# Recognizing the exposed strand of DsrC

A phenylalanine sits at the end of a loop in the sulfur relay protein DsrC, from sulfur-oxidizing symbionts. Beyond it runs a β-strand, and nearby lies a helix bearing both nonpolar and acidic side chains. This is the site addressed by a 65-residue minibinder.

Target sequence: MGITQLKQATAFIAVEVDEEGFLEDFNNWSESFADAIALDHGLTLDYEKLQLVGRMREAYVRNGSIISLRKMCRENEIDKKRIQHLFGSCLLLWRLSGLPYPGEEARSYLS

Starting binder: KYVLFIFKDPKGNENLYFIPESQSDEAYKYFEELKEKEKDFDDDEDFDKFFKKFKKKVEEVKKAQ

Structure prediction before any mutation:
């Protein structure tokens, strides 16, 4: 029976998010989550964008705060203008990366 | 709290549903039914009719809170 082979192609994903769509559990992130959120904002995630999402998540693991964006930018020799060009805003990059709601102060900085 | 359901249909279209947590168990039943029925459709027209009813049911689940 080939039923098992078809499950992945027809599977759905269900993840908890807060009222504003931020992922509740950092470890429930997936590329499918990122793609879906990006598409909802009119954005397609190519390889370069997905690499940066990965770098953003790695930086968050090490730093755990809004400083993670600054460090990721420094480590990859990229600035906020480039991120805004690629993602529309640093906030969208944060959301796509499955990072938790950053707080009001940080939200202003990321906009 | 919400549960975000993400479903890619056989035609490749992404479908997103933000369902209140209080309604998520009922929504999950419909998503499991969709998954089961998708295996049986050989005709795009039959799938479209089923999927239209499915979307209506999910929308009703969202309003029932």
């Amino acid at each position: 029976m080939g039923i098992t082979q078809l499950k992945q192609a027809t599977a759905f994903i269900a993840v908890e998010v807060d009222e504003e769509g931020f992922l509740e559990d950092f470890n429930n992130w997936s590329e499918s989550f990122a793609d879906a959120i990006a598409l909802d904002h009119g954005l397609t995630l190519d390889y370069e964008k997905l690499q940066l999402v990965g770098r953003m998540r790695e930086a968050y693991v090490r730093n755990g705060s809004i400083i993670s964006l600054r460090k990721m930018c420094r480590e990859n020799e990229i600035d906020k203008k480039r991120i805004q060009h690629l993602f529309g805003s640093c906030l969208l990059l944060w959301r796509l990366s499955g990072l938790p709601y950053p707080g009001e102060e940080a939200r202003s900085y990321l906009s | 709290k919400y549960v975000l359901f993400i479903f890619k249909d056989p035609k490749g279209n992404e479908n997103l549903y933000f369902i209140p947590e209080s309604q998520s168990d009922e929504a999950y039943k419909y998503f499991e039914e969709l998954k089961e029925k998708e295996k049986d459709f050989d005709d795009d027209e039959d799938f479209d009719k089923f999927f239209k009813k499915f979307k209506k049911k999910v929308e009703e689940v969202k309003k029932a809170q």

All structures here are predictions, and every binding outcome is computed from them rather than measured.

Initially, the binder's first strand pairs with the target strand: binder Y2, L4 and I6 form backbone hydrogen bonds with target V17, V15 and I13, respectively. The binder's second strand meets the target helix, while its first strand and first helix surround the phenylalanine, target F12. Each round makes replacements in the parent sequence, the best design so far.

## Round 1: L4F+F5W+Y28L

Following L4F+F5W+Y28L, the complex is predicted to be far less stable. In the parent, binder L4 rests against target V15, V17 and F33, while binder F5 and Y28 touch target F12. Enlarging adjacent strand residues may crowd the pairing, but no reliable pose emerges to test this. The parent stays.

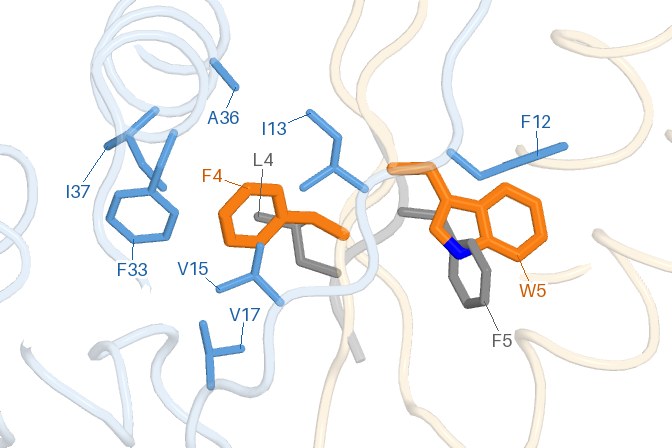
Binder replacements L4F+F5W near target F12, V15, V17 and F33, with old side chains gray, new ones orange and target residues blue. The close-ups each come from a single predicted structure, whose polar contacts are dashed; some don't hold up in repeat predictions, and the text doesn't count them.

## Round 2: L4V+F5L+F18V

Scoring L4V+F5L+F18V suggests much poorer binding, and the variant is discarded. All three side chains shrink, including binder F18, which lies against target V17 in the parent. Lost nonpolar coverage is a plausible cause, although the model cannot place this binder with confidence.

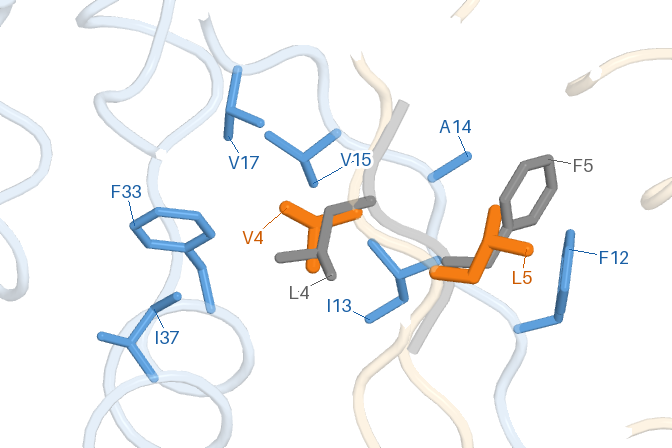
Binder replacements L4V+F5L near target F12, A14, V15 and V17.

## Round 3: E14K+F31Q

E14K+F31Q likely disfavors complex formation, and strongly. Binder E14, on the second strand, originally touches target L39, and helix residue F31 touches target F12. Neither lysine nor glutamine is an obvious partner for these hydrophobic groups, but without a dependable pose their effects cannot be separated. Neither is kept.

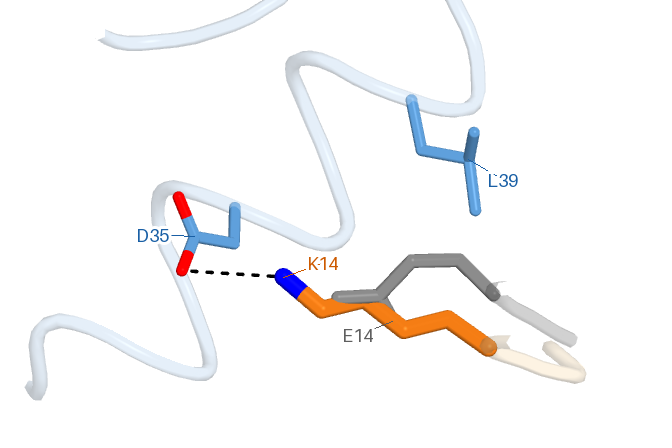
Binder replacement E14K near target D35 and L39.

## Round 4: E14V+K35E

The binder with E14V+K35E is a stronger predicted hit than its parent, and both replacements carry forward. V14 keeps the contact with target L39 and adds A36, plausibly gaining from the removal of a carboxylate beside a nonpolar patch. On the binder helix, K35 only grazes target T10 and A11, whereas E35 settles against target A9 and F12. Either change could supply the gain.

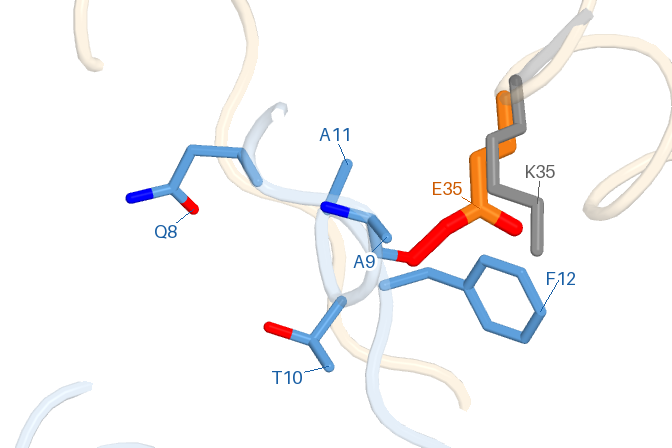
Binder replacement K35E beside target A9, T10, A11 and F12.

## Round 5: Y2W+F5H+V14Y

A first computed look at Y2W+F5H+V14Y suggests severe harm to binding, so the parent remains. Binder Y2 lies against target E19, F5 against target F12 and A14, and V14 against the target helix. The variant adds bulk at positions 2 and 14 and polarity at 5. Its placement is too uncertain to show which matters.

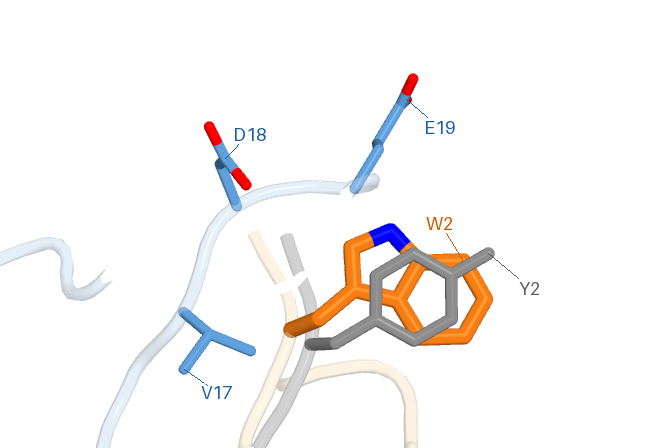
Binder replacement Y2W near target V17, D18 and E19.

## Round 6: K1G+I6P+F7M

Under K1G+I6P+F7M, the interface is expected to become much weaker, and the variant is dropped. Binder K1 scarcely meets the target, while F7 touches target A11 and F12. Binder I6 pairs with the backbone of target I13 and leans on target F33 and A36. Proline lacks an amide hydrogen and distorts strands, making I6P a natural suspect, though no trustworthy pose confirms it.

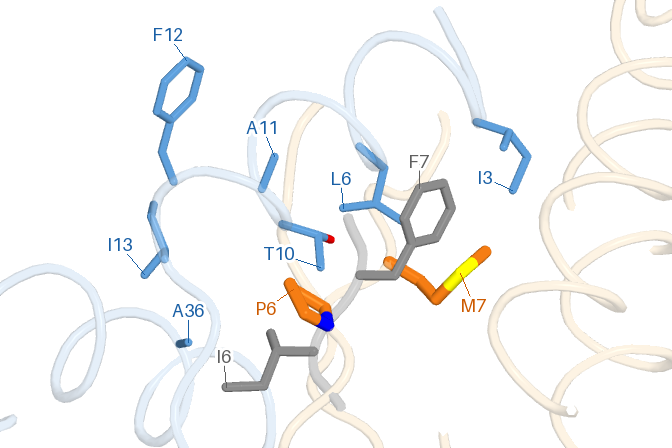
Binder replacements I6P+F7M near target A11, F12, I13 and A36.

## Round 7: K8Y+E38W+D43S

Following K8Y+E38W+D43S, the modelled complex is more stable, and this becomes the parent sequence. At the end of the binder's first strand, K8 merely brushes target A11, whereas Y8 rests against target K7, perhaps helped by its broad ring. Helix position 38 only skims target A11 before and after, and loop position 43 has no persistent partner. The contacts explain the gain only in part.

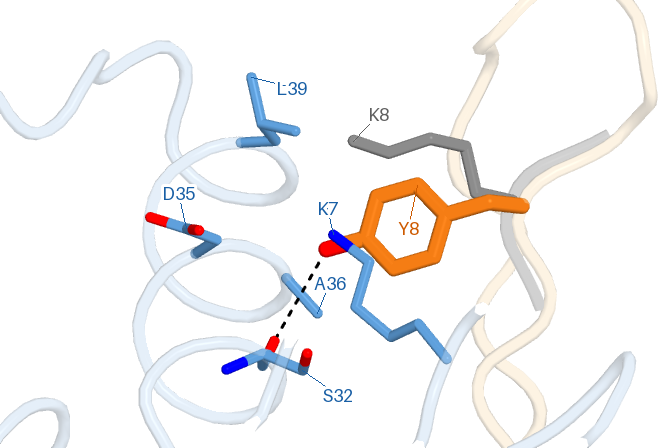
Binder replacement K8Y with target K7, S32, D35, A36 and L39.

## Round 8: V3K+V14S+F31V

Scoring V3K+V14S+F31V points to far poorer binding, leaving the parent in place. Binder V3 covers target A14, V14 covers target A36 and L39, and F31 meets target F12. Adding charge to the first and trimming the others probably erodes hydrophobic packing, although no credible complex is obtained.

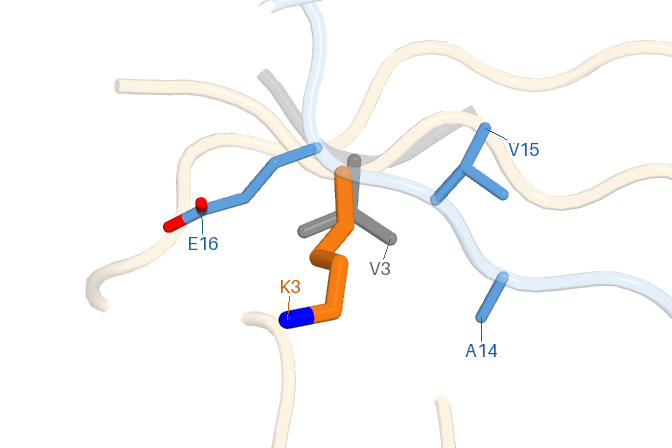
Binder replacement V3K near target A14, V15 and E16.

## Round 9: L4Y+E32N+K39M

L4Y+E32N+K39M likely disfavors complex formation and is not retained. Binder Y4 preserves the backbone bond to target V15 but loses its packing there, reaching target G21 and I37 while still touching V17 and F33. Helix residue N32 largely gives up the contact E32 makes with target F12, though binder F7 gains one. Loop position 39 remains uninvolved. A longer reach evidently does not guarantee a better fit.

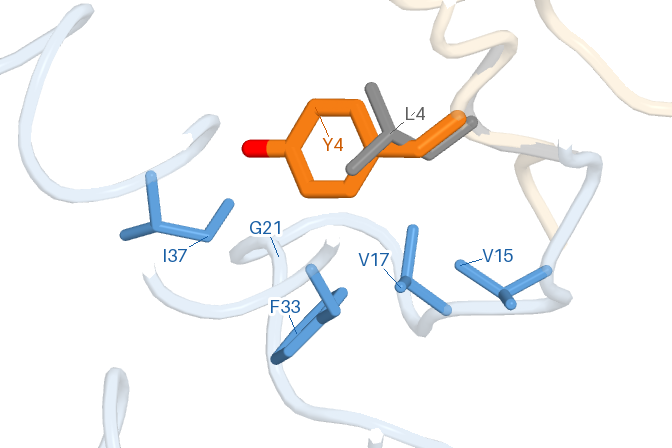
Binder replacement L4Y among target V15, V17, G21, F33 and I37.

## Round 10: Y2I+F31M

With Y2I+F31M, the binder is a stronger predicted hit, and both replacements are adopted. I2 retains the backbone bond to target V17 and the contact with E19, and now also packs against V17. Its branched, strand-favoring side chain plausibly suits a neighboring valine. M31 maintains contact with target F12.

Elsewhere, binder F7, V14 and L34 pick up target F12, D40 and A11, respectively, while binder V3, L4 and F5 lose target A14, F33 and F12. The benefit may therefore reflect a wider adjustment.

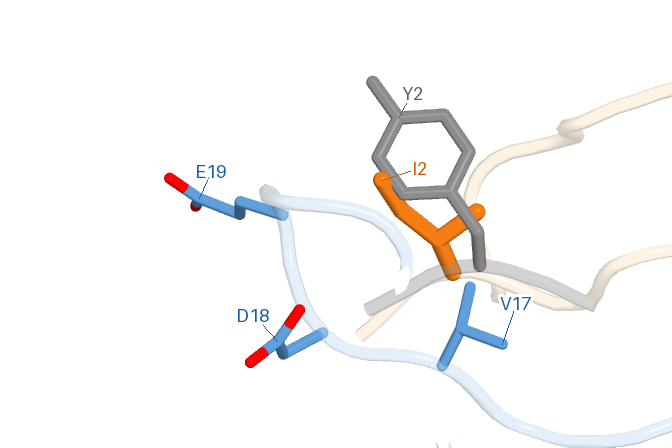
Binder replacement Y2I beside target V17, D18 and E19.

## Round 11: P10W+L34M

An initial prediction for P10W+L34M indicates a large loss of binding, so the parent is kept. Binder P10, in the loop between the strands, contacts target I3, whereas W10 hardly reaches target L6. M34 loses the contact L34 makes with target A11. Binder E35 gains target F12 but surrenders a hydrogen bond to the A11 backbone, and binder W38 and F41 release target L6 and I3. The hold on the target's N-terminal segment appears to loosen.

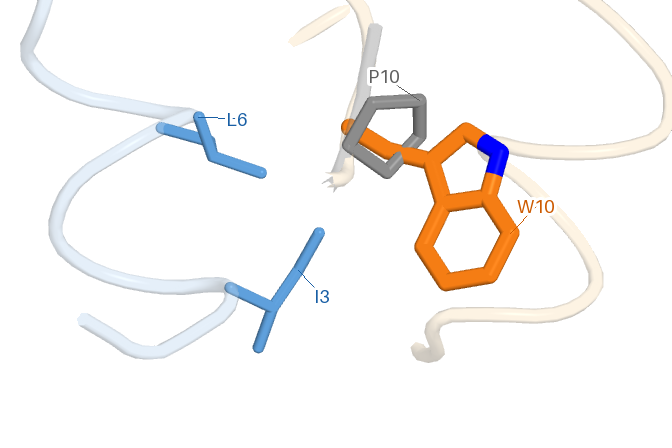
Binder replacement P10W near target I3 and L6.

## Round 12: F5W+E35R+F47L

Under F5W+E35R+F47L, the predicted interface becomes far weaker, and all three are rejected. In the parent, binder F5 touches target A14, and F47, on the second helix, touches target I3. Binder E35 hydrogen-bonds to the backbone of target A11, and arginine cannot imitate a carboxylate acceptor. That explanation is tentative, since the pose is unresolved and F5W also features in the unfavorable round 1.

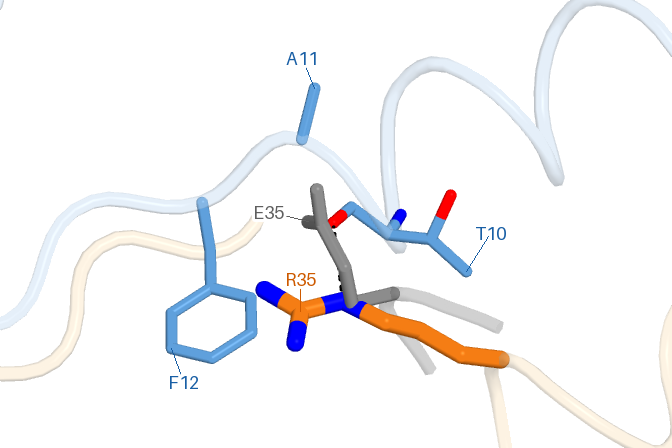
Binder replacement E35R near target T10, A11 and F12.

## Round 13: Y8F+F18N

Following Y8F+F18N, the computed complex is less stable, and the parent stands. Without its hydroxyl, binder residue 8 shifts from target L39 to A36. N18 barely reaches target V17, which F18 covers. The binder's first strand gains contacts with target F12 and F33, but binder V14 loses target D40, and L34 and E35 lose their interactions with target A11. Uncovering V17 may contribute.

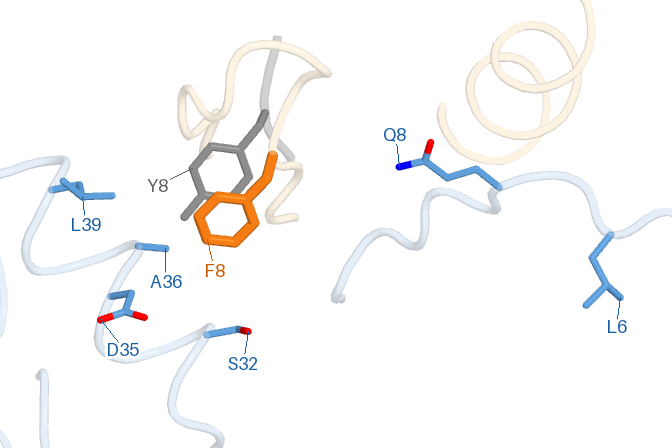
Binder replacement Y8F near target S32, D35, A36 and L39.

## Round 14: F18A+W38E

Scoring F18A+W38E suggests much poorer binding, and neither is carried forward. Binder A18 has no lasting target contact. Binder E38 touches and hydrogen-bonds to target T10, replacing the packing of W38 against target L6 and A11. Binder L34 and E35 again release target A11. The new polar bond and added first-strand contacts apparently cannot compensate for removing two aromatic surfaces.

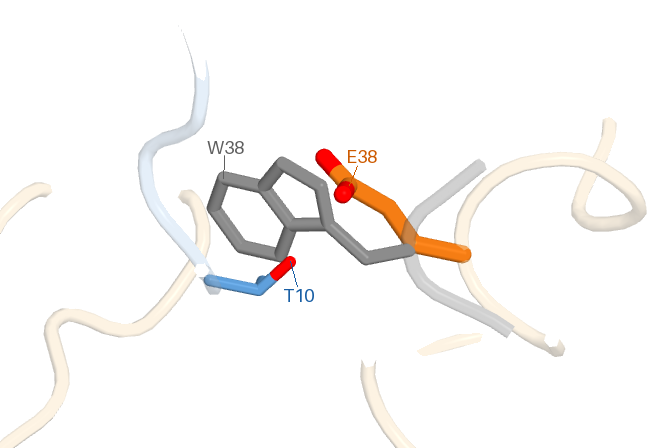
Binder replacement W38E beside target T10, with the old binder laid onto the new pose.

## Round 15: L4I+L16M+Y28W

L4I+L16M+Y28W likely disfavors complex formation, so the parent is unchanged. Binder M16, on the second strand, adds target A36 to its D40 contact, and W28 adds target F12 to A14. However, I4 stops packing against target V15, despite keeping the backbone bond, and binder V14 and F18 lose target D40 and V17. As with tyrosine in round 9, the substitute may fit V15 less well than leucine.

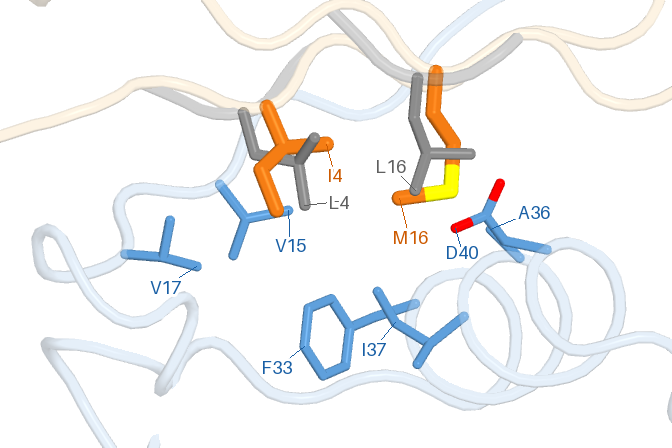
Binder replacements L4I+L16M near target V15, V17, A36 and D40.

## Round 16: V14L+L34W+W38Y

The binder carrying V14L+L34W+W38Y is a stronger predicted hit and becomes the parent sequence. L14 holds target A36 and L39 while exchanging D40 for D35. W34 trades target A11 for A9 and hydrogen-bonds to the T10 backbone, an interaction unavailable to a leucine side chain. Y38 leaves target L6 and spans A9, T10 and A11.

Binder L4 and F5 recover target F33 and F12, although contacts with target I3 and the bond from binder E35 to target A11 disappear. The aromatic pair seems well matched to the loop's small residues, but the credit belongs to the whole set.

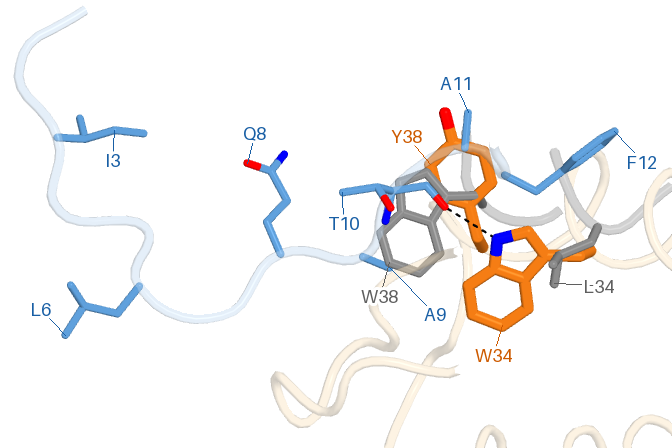
Binder replacements L34W+W38Y along target A9, T10, A11 and F12.

## Round 17: L14M+E32K+E35K

A quick computed assessment of L14M+E32K+E35K suggests that binding suffers greatly, and the parent is retained. Binder M14 keeps the same partners as leucine, and K32 loses only a marginal contact with target F12. K35 still touches target A11 but forfeits both the packing and the backbone hydrogen bond that E35 makes with target F12. Binder Y8 also loses its backbone bonds to target T10. New bonds from binder Y8 and Y38 to target S32 and Q8 apparently do not make up for this altered grip on the loop.

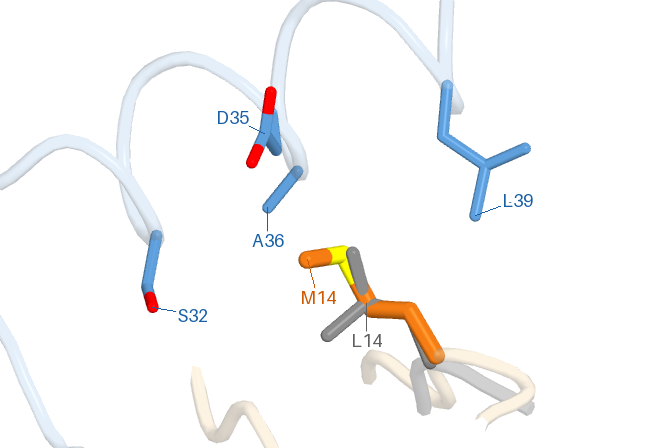
Binder replacement L14M against target S32, D35, A36 and L39.

## What the target asks of a binder

The best design is that of round 16, with a confidently modelled interface and far better predicted binding than the start. It carries Y2I+K8Y+E14L+F31M+L34W+K35E+E38Y+D43S.

Final binder: KIVLFIFYDPKGNLNLYFIPESQSDEAYKYMEEWEEKYKDFDSDEDFDKFFKKFKKKVEEVKKAQ

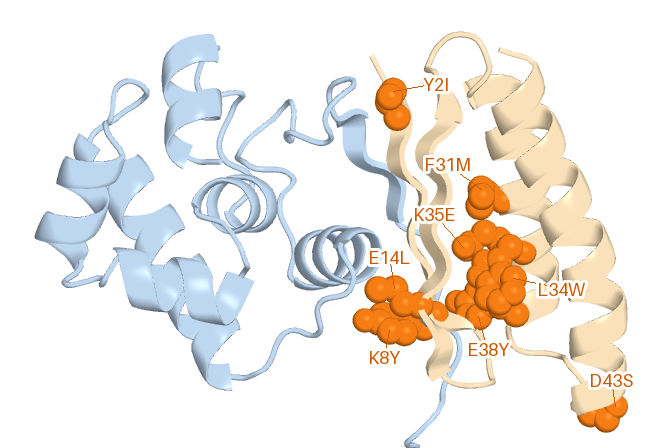
The final complex, with the target pale blue, the binder pale orange and side chains that differ from the start as orange spheres.

The predictions favor an unbroken binder strand, with I2, L4, I6 and Y8 pairing with the backbone of target V17, V15, I13 and T10. The side chain of binder Y8 also hydrogen-bonds to target D35. Around target F12, they favor aromatic or long nonpolar residues: binder F5, F7, Y28 and M31. On the second strand, leucines at 14 and 16 cover target A36 and L39, and F18 covers target V17. Along the target loop, binder W34 and Y38 provide broad surfaces, while W34 and E35 hydrogen-bond to exposed backbone.

The predictions discourage proline in the paired strand, substitutes for binder L4 or F5, smaller residues at 18, polar residues at 14 or 31, and positive charge at 35. Because replacements always come in groups, these preferences are inferences from recurring patterns and contacts.